Client: The target is a family I36 peptidase inhibitor from Actinomycetes.

Target sequence: MASLAIPACASGWLCLWEDANGGGRRLIFQSEGWQSLVPYGFERKTSSWRNNQPCSDAAILGDGAGGVLNLGDCAYGASMGSWDNRAVDVGA

Starting minibinder: VKKYKVKSPDNKLAVKNALDNAKYILKNYDKLSKVNMQAILNQSEEDLKQTYKKSSKKELKEYKKLKKAMSKVKKSKYSKKSIKELIKFLEERL

Here is the predicted structure of the unmutated complex.
């Protein structure tokens, strides 16, 4: 059974969402290196993601305490398990 | 005057995201710097731009109106009144 479709993310971009299944506010990022989610009021808010960057470009979330999550290229996460509401920075 | 509603699911989500970001700015107005407000609304502008790229000619006319509405906020230097007006503008399209 297909899960609820996570919304499209623009080609070449990483999308992060506030709620599971692509709900809530979203931010988009393109290959801009490491940056904080705090300026957007998005620290510890990410609950779903879609990495629509070129398939060779993985993205990374960080929790500010040495933890990292690899967001696979050409992949998505409708929910985030132990990483739900945890990320404070991103490397797209 | 007939009110336009965004029909495309992807475009609707981008407009909803712009609305949610504007509401966040209003809720936190006294805590946010103008630089933060700019960063947040620039996210919405880029999101709308990228999402509307594959839209019909009719939808692109609506995109131009969305772009103008967001420009008014920038020109007012992110005044609270302009944020409230943007919120109302976006709500009318959803």
């Amino acid at each position: 059974m297909a899960s609820l479709a996570i919304p499209a993310c623009a080609s070449g971009w990483l999308c992060l969402w506030e709620d599971a299944n692509g709900g809530g506010r979203r931010l988009i990022f393109q290959s801009e290196g490491w940056q904080s989610l705090v300026p957007y009021g998005f620290e510890r808010k990410t609950s779903s993601w879609r990495n629509n960057q070129p398939c060779s470009d993985a993205a990374i979330l960080g929790d500010g305490a040495g933890g990292v999550l690899n967001l696979g290229d050409c992949a998505y996460g409708a929910s985030m398990g132990s990483w739900d509401n945890r990320a404070v920075d991103v490397g797209a | 005057v007939k009110k336009y509603k965004v029909k495309s699911p992807d475009n609707k989500l981008a407009v909803k995201n712009a609305l949610d970001n504007a509401k966040y700015i209003l809720k936190n107005y006294d805590k946010l710097s103008k630089v933060n407000m700019q960063a947040i609304l620039n996210q919405s502008e880029e999101d709308l731009k990228q999402t509307y790229k594959k839209s019909s000619k009719k939808e692109l006319k609506e995109y131009k109106k969305l772009k103008k509405a967001m420009s008014k906020v920038k020109k007012s230097k992110y005044s609270k009144k302009s944020i409230k007006e943007l919120i109302k503008f976006l709500e009318e399209r959803l």

Consultant: All structures and binding effects here are computed predictions, not measurements.

Client: Any binding penalty from I40M?

Consultant: Yes, a large predicted penalty. I40, on the binder's second helix, rests against target Y40, and methionine leaves no reliable pose. Isoleucine's branched shape may fit that ring better. I40 stays.

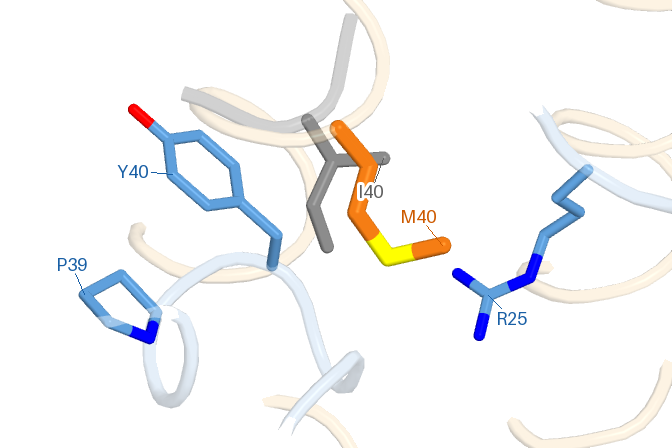
I40M near target R25, P39 and Y40, with the old side chain gray, the new orange and target residues blue. Only one of the repeated predictions is pictured each time, with dashes for its possible hydrogen bonds; the text counts only contacts that most of the models share.

Client: Is Q43V likely to strengthen binding?

Consultant: No, it probably weakens it. Valine in the second helix still touches target L27 and Y40 but cannot make glutamine's hydrogen bond to the target I28 backbone. Binder N17 also loses its backbone bond to target R26. Q43 stays.

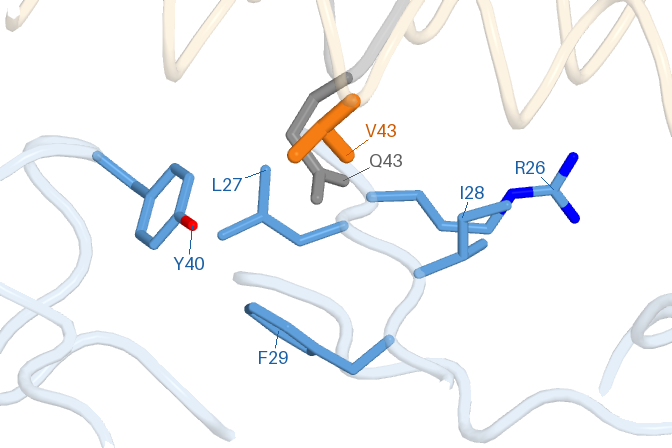
Q43V beside target L27, I28 and Y40.

Client: Sort N17S/E46L into one of three bins: stronger binder, weaker binder, or no change.

Consultant: Stronger, by prediction, making it the best design so far. Serine in the first helix keeps the bond to the target R26 backbone. Leucine, like glutamate before it, lies against target W13 and I28, and plausibly suits those nonpolar neighbors better. Binder Y24 gains a backbone bond to target G41. This step cannot divide the credit.

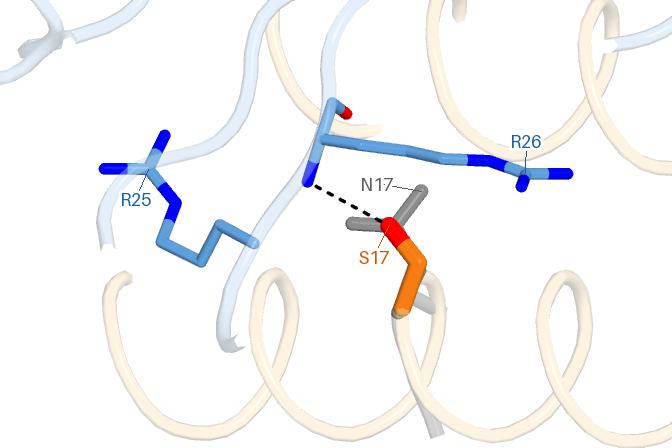
N17S beside target R25 and R26.

Client: What does N21Q/Q43M/K54D do to the strength of the complex?

Consultant: Strengthens it in the model, so all three carry forward. The longer Q21 keeps its hydrogen bond to target R25 and also reaches the target R26 backbone. M43 gives up a backbone bond but spreads across target L27, I28, F29 and Y40, a largely hydrophobic surface. Binder loop position 54 has no lasting contact either way. No single mutation can claim the gain.

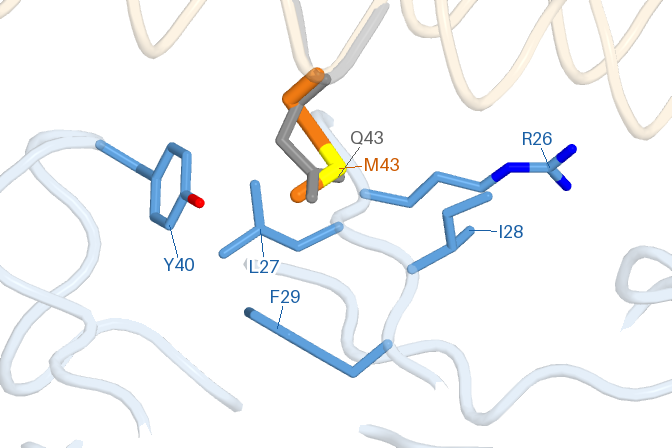
Q43M among target L27, I28, F29 and Y40.

Client: Does I40A make the binder bind the target better?

Consultant: No, predicted binding is far worse. Alanine only grazes target P39 and Y40, apparently too small to replace isoleucine. Binder S17, D20 and Q21 also lose contacts with target R25 or R26. I40 stays.

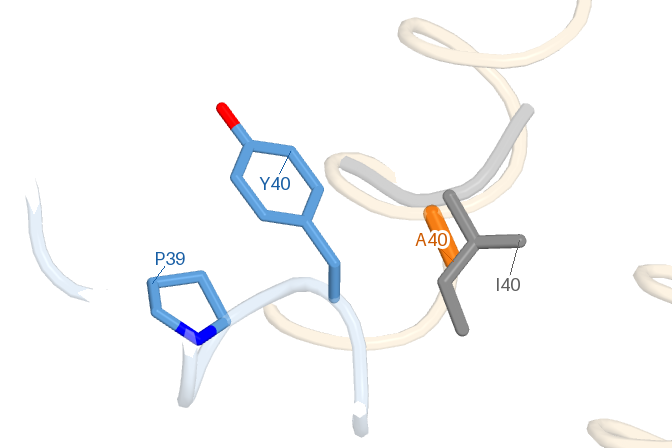
I40A beside target P39 and Y40.

Client: Any binding penalty from Q50R?

Consultant: Yes, a large computed one, so Q50 stays. Glutamine lies against target W13 and I28, whereas arginine trades I28 for target A10, and binder S17 stops packing against target R26. Extra length or positive charge may be unwelcome here.

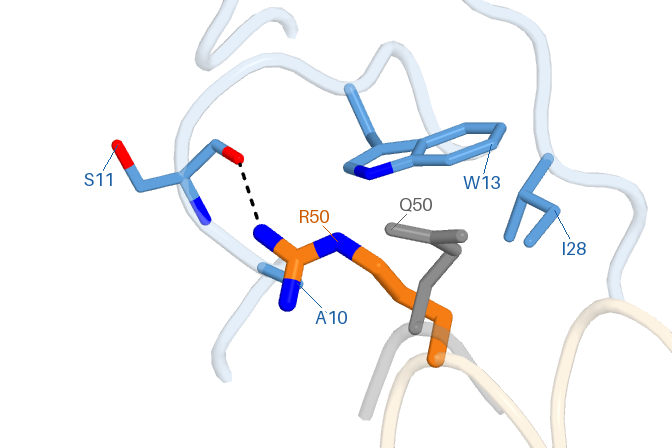
Q50R near target A10, W13 and I28.

Client: Is D20N/Y24R likely to strengthen binding?

Consultant: No, it probably weakens it greatly, and the pair is dropped. Binder D20 touches target G24 and R25, while Y24 covers target R25 and G41. The variant has no dependable pose. Removing an acid and adding a positive charge beside R25 could both hurt.

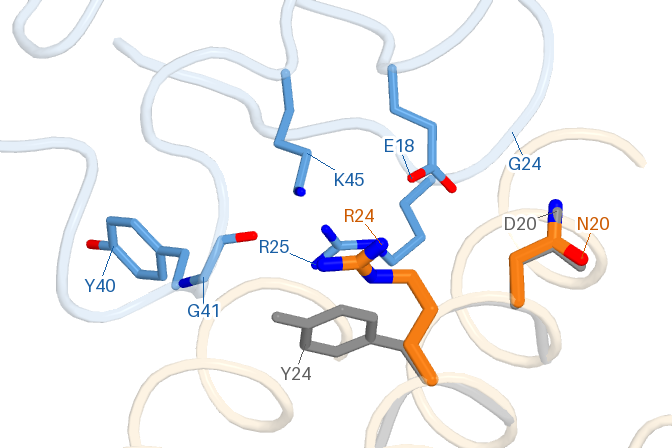
D20N/Y24R laid onto the earlier pose, near target G24, R25 and G41.

Client: Which bin for I40V/T51G: stronger, weaker, or no change?

Consultant: Weaker, as modelled, so neither is kept. Valine still meets target Y40, but glycine loses threonine's hydrogen bond to target R26 and may loosen the helix. Binder S17 and L13 also lose hold of target R26 and P7, respectively. Either mutation could be responsible.

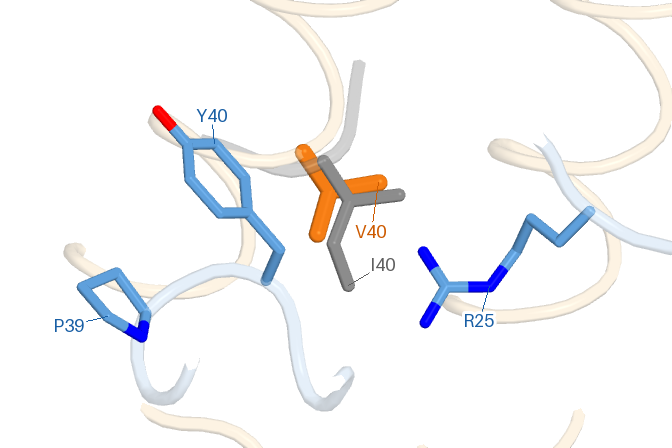
I40V near target R25, P39 and Y40.

Client: What does L46F do to the strength of the complex?

Consultant: Weakens it, by prediction. Both side chains touch target W13 and I28, so the contacts don't explain the loss. A rigid ring may fit less comfortably. L46 stays.

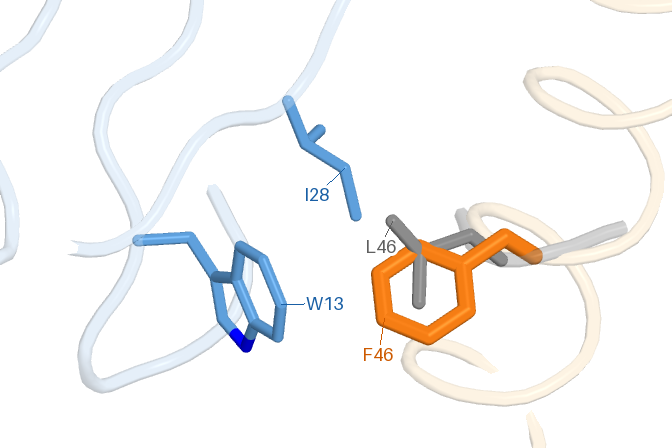
L46F against target W13 and I28.

Client: Does S17D improve binding?

Consultant: No, computed binding is much worse. Aspartate forms a salt bridge with target R26 but loses serine's bond to its backbone. Binder contacts with target P7, P39 and the G41 backbone also go. The charge pair seems a poor exchange, and S17 stays.

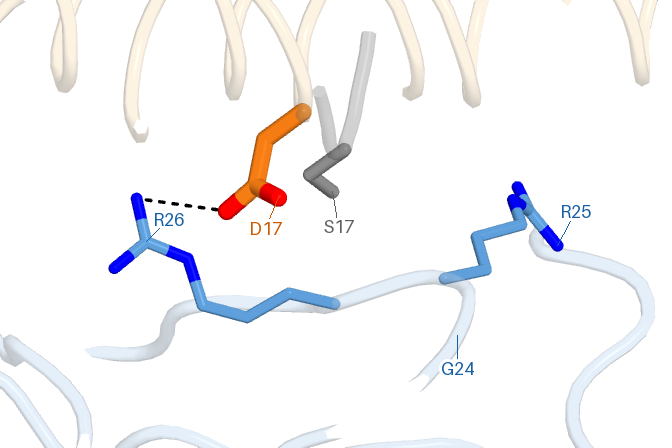
S17D near target G24, R25 and R26.

Client: Any binding penalty from L46E?

Consultant: Yes, a large predicted penalty. Leucine's packing against target W13 and I28 gives way to no trustworthy pose. The starting design docks with glutamate here, so context matters, but this suggests leucine contributed to the earlier gain. It stays.

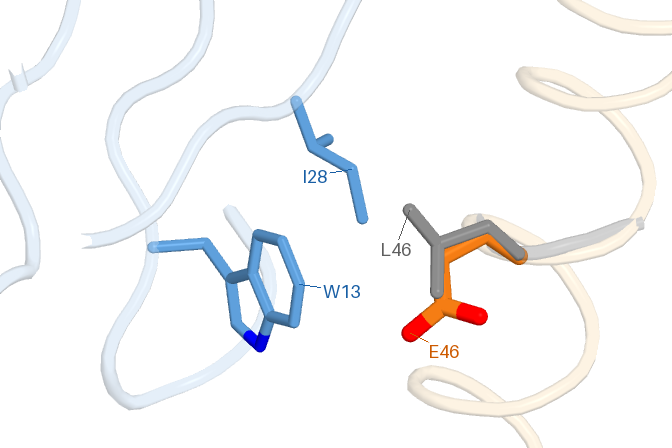
L46E laid onto the earlier pose, beside target W13 and I28.

Client: Is L13S likely to strengthen binding?

Consultant: Yes, likely, and it becomes the best design so far. This first-helix position exchanges packing against target P7 for a hydrogen bond to target R26. A small hydroxyl group appears more useful here than hydrophobic bulk.

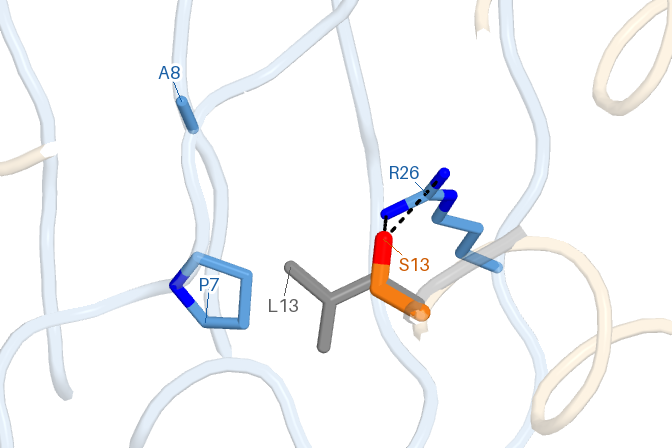
L13S near target P7, A8 and R26.

Client: Stronger, weaker, or no change for K5Y/S17D/Y24F?

Consultant: Far weaker in the model, so none is kept. Y5, in a binder loop, merely brushes target L4 and I6, where lysine had no steady partner. D17 again swaps the target R26 backbone bond for a salt bridge. F24 still packs but lacks the hydroxyl, and the bond to target G41 is gone. The pose shifts, and binder S13 loses target R26. S17D already hurts alone, so the others are hard to judge.

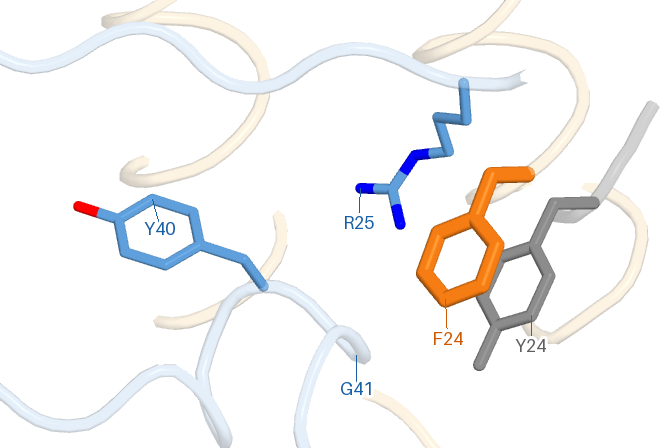
Y24F near target R25, Y40 and G41.

Client: What does A14F/Q21D/N36W do to the strength of the complex?

Consultant: Greatly weakens its predicted strength, leaving no reliable pose, so the set is dropped. Binder A14 skims target R26, Q21 bonds to target R25 and the R26 backbone, and N36 bonds to the target P39 backbone. The large rings may crowd the interface, and aspartate may not reach as glutamine does, but the effects are inseparable.

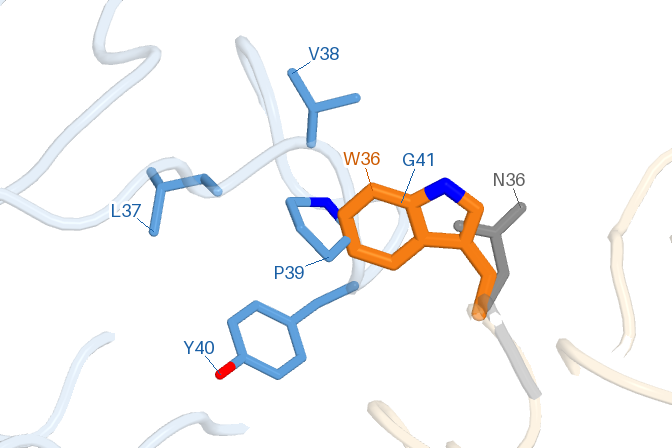
N36W laid onto the earlier pose, near target V38, P39 and Y40.

Client: Does K5V make the binder bind better?

Consultant: No, predicted binding falls sharply. Neither side chain holds a steady target contact, and although binder Y24 stops packing on target G41, the contacts don't account for so large a loss. K5 stays.

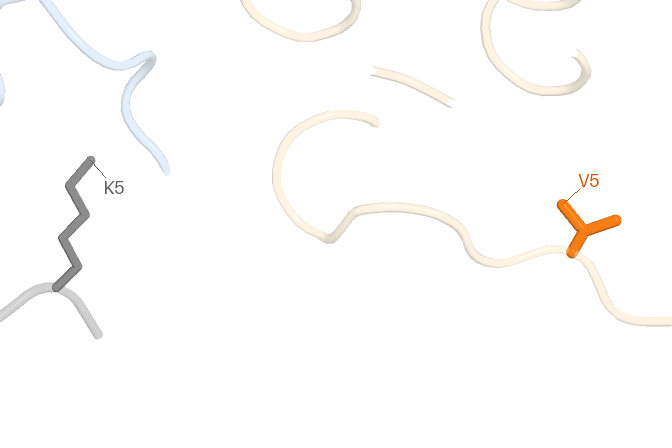
K5V with the old binder laid onto the new pose and no target residue close enough to draw.

Client: Any binding penalty from Y24M/I40F/L46M?

Consultant: Yes, a large modelled penalty, and the set is dropped. It replaces the binder side chains resting on target R25 and G41, on Y40, and on W13 and I28, and no dependable pose results. All the replacements are hydrophobic, so shape or Y24's hydrogen bond may matter, though the culprit is unclear.

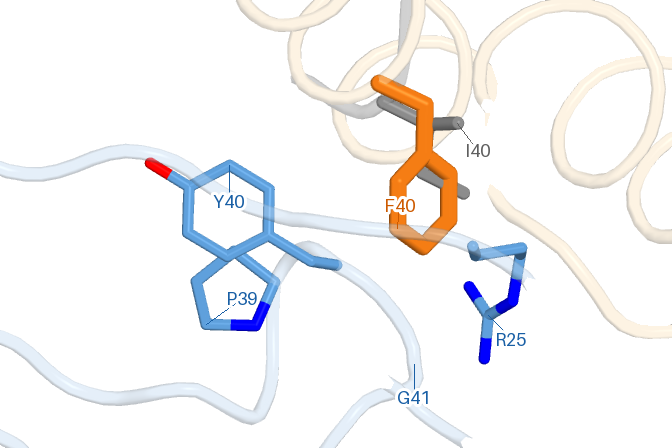
I40F laid onto the earlier pose, near target R25, P39 and Y40.

Client: Is Q50E likely to strengthen binding?

Consultant: Yes, likely, and it carries forward. In this background, glutamine and glutamate both hydrogen-bond to target W13 and pack against W13 and I28, so the contacts don't explain the gain. Given arginine's earlier penalty, negative charge may be preferred here.

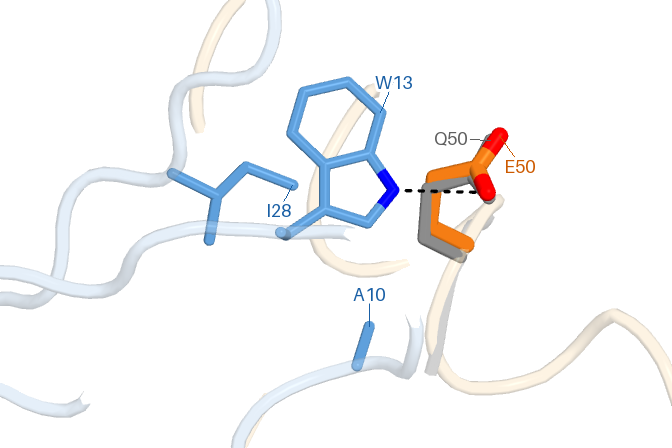
Q50E near target A10, W13 and I28.

Client: Which bin for N36S: stronger, weaker, or no change?

Consultant: Essentially no predicted change, so N36 stays. Serine loses the hydrogen bond to the target P39 backbone and only brushes that residue, suggesting the bond contributes little.

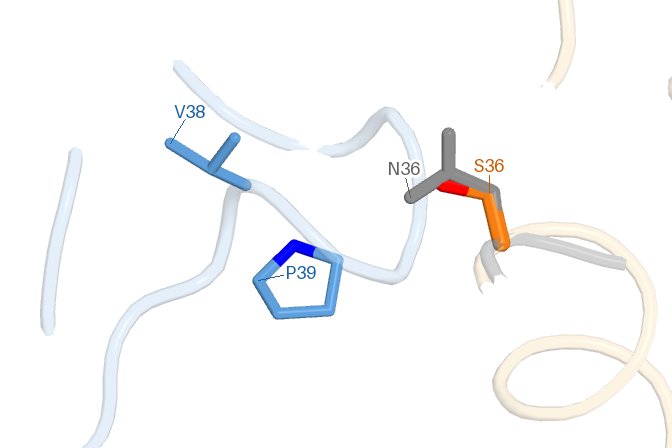
N36S beside target V38 and P39.

Client: Which design is best overall?

Consultant: The one carrying L13S/N17S/N21Q/Q43M/E46L/Q50E/K54D, which has a confidently modelled interface and is predicted to bind far better than the start.

Final sequence: VKKYKVKSPDNKSAVKSALDQAKYILKNYDKLSKVNMQAILNMSELDLKETYKDSSKKELKEYKKLKKAMSKVKKSKYSKKSIKELIKFLEERL

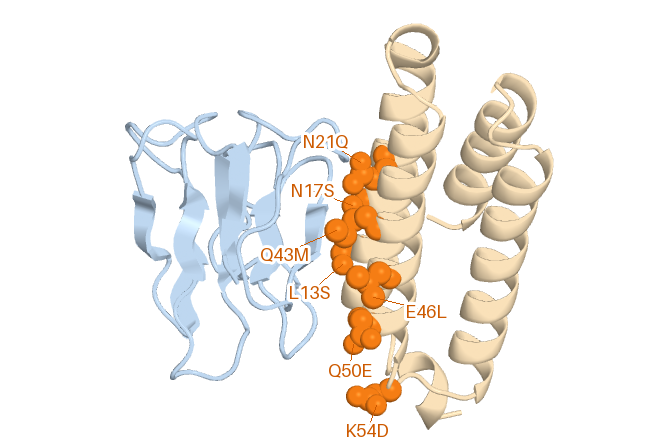
The final complex, with the target pale blue, the binder pale orange and side chains that differ from the start as orange spheres.

Client: What does this target want from a binder?

Consultant: The predictions favor two helices with different chemistry. The first offers hydrogen bonds around target R25 and R26: small serines at 13 and 17, a longer glutamine at 21, and tyrosine at 24 reaching the target G41 backbone, with D20 alongside R25.

The second covers a more hydrophobic surface: isoleucine at 40 against target Y40, methionine at 43 across target L27, I28, F29 and Y40, and leucine at 46 against target W13 and I28. Glutamate at 50 bonds to target W13, and binder D47, never varied, pairs with target R26. Support for Q21 and M43 comes only from a combined step.

The predictions argue against alanine or methionine at 40, valine at 43, phenylalanine or glutamate at 46, arginine at 50, and aspartate at 17 despite its salt bridge. They also disfavor valine at 5, even though that position makes no steady contact with the target.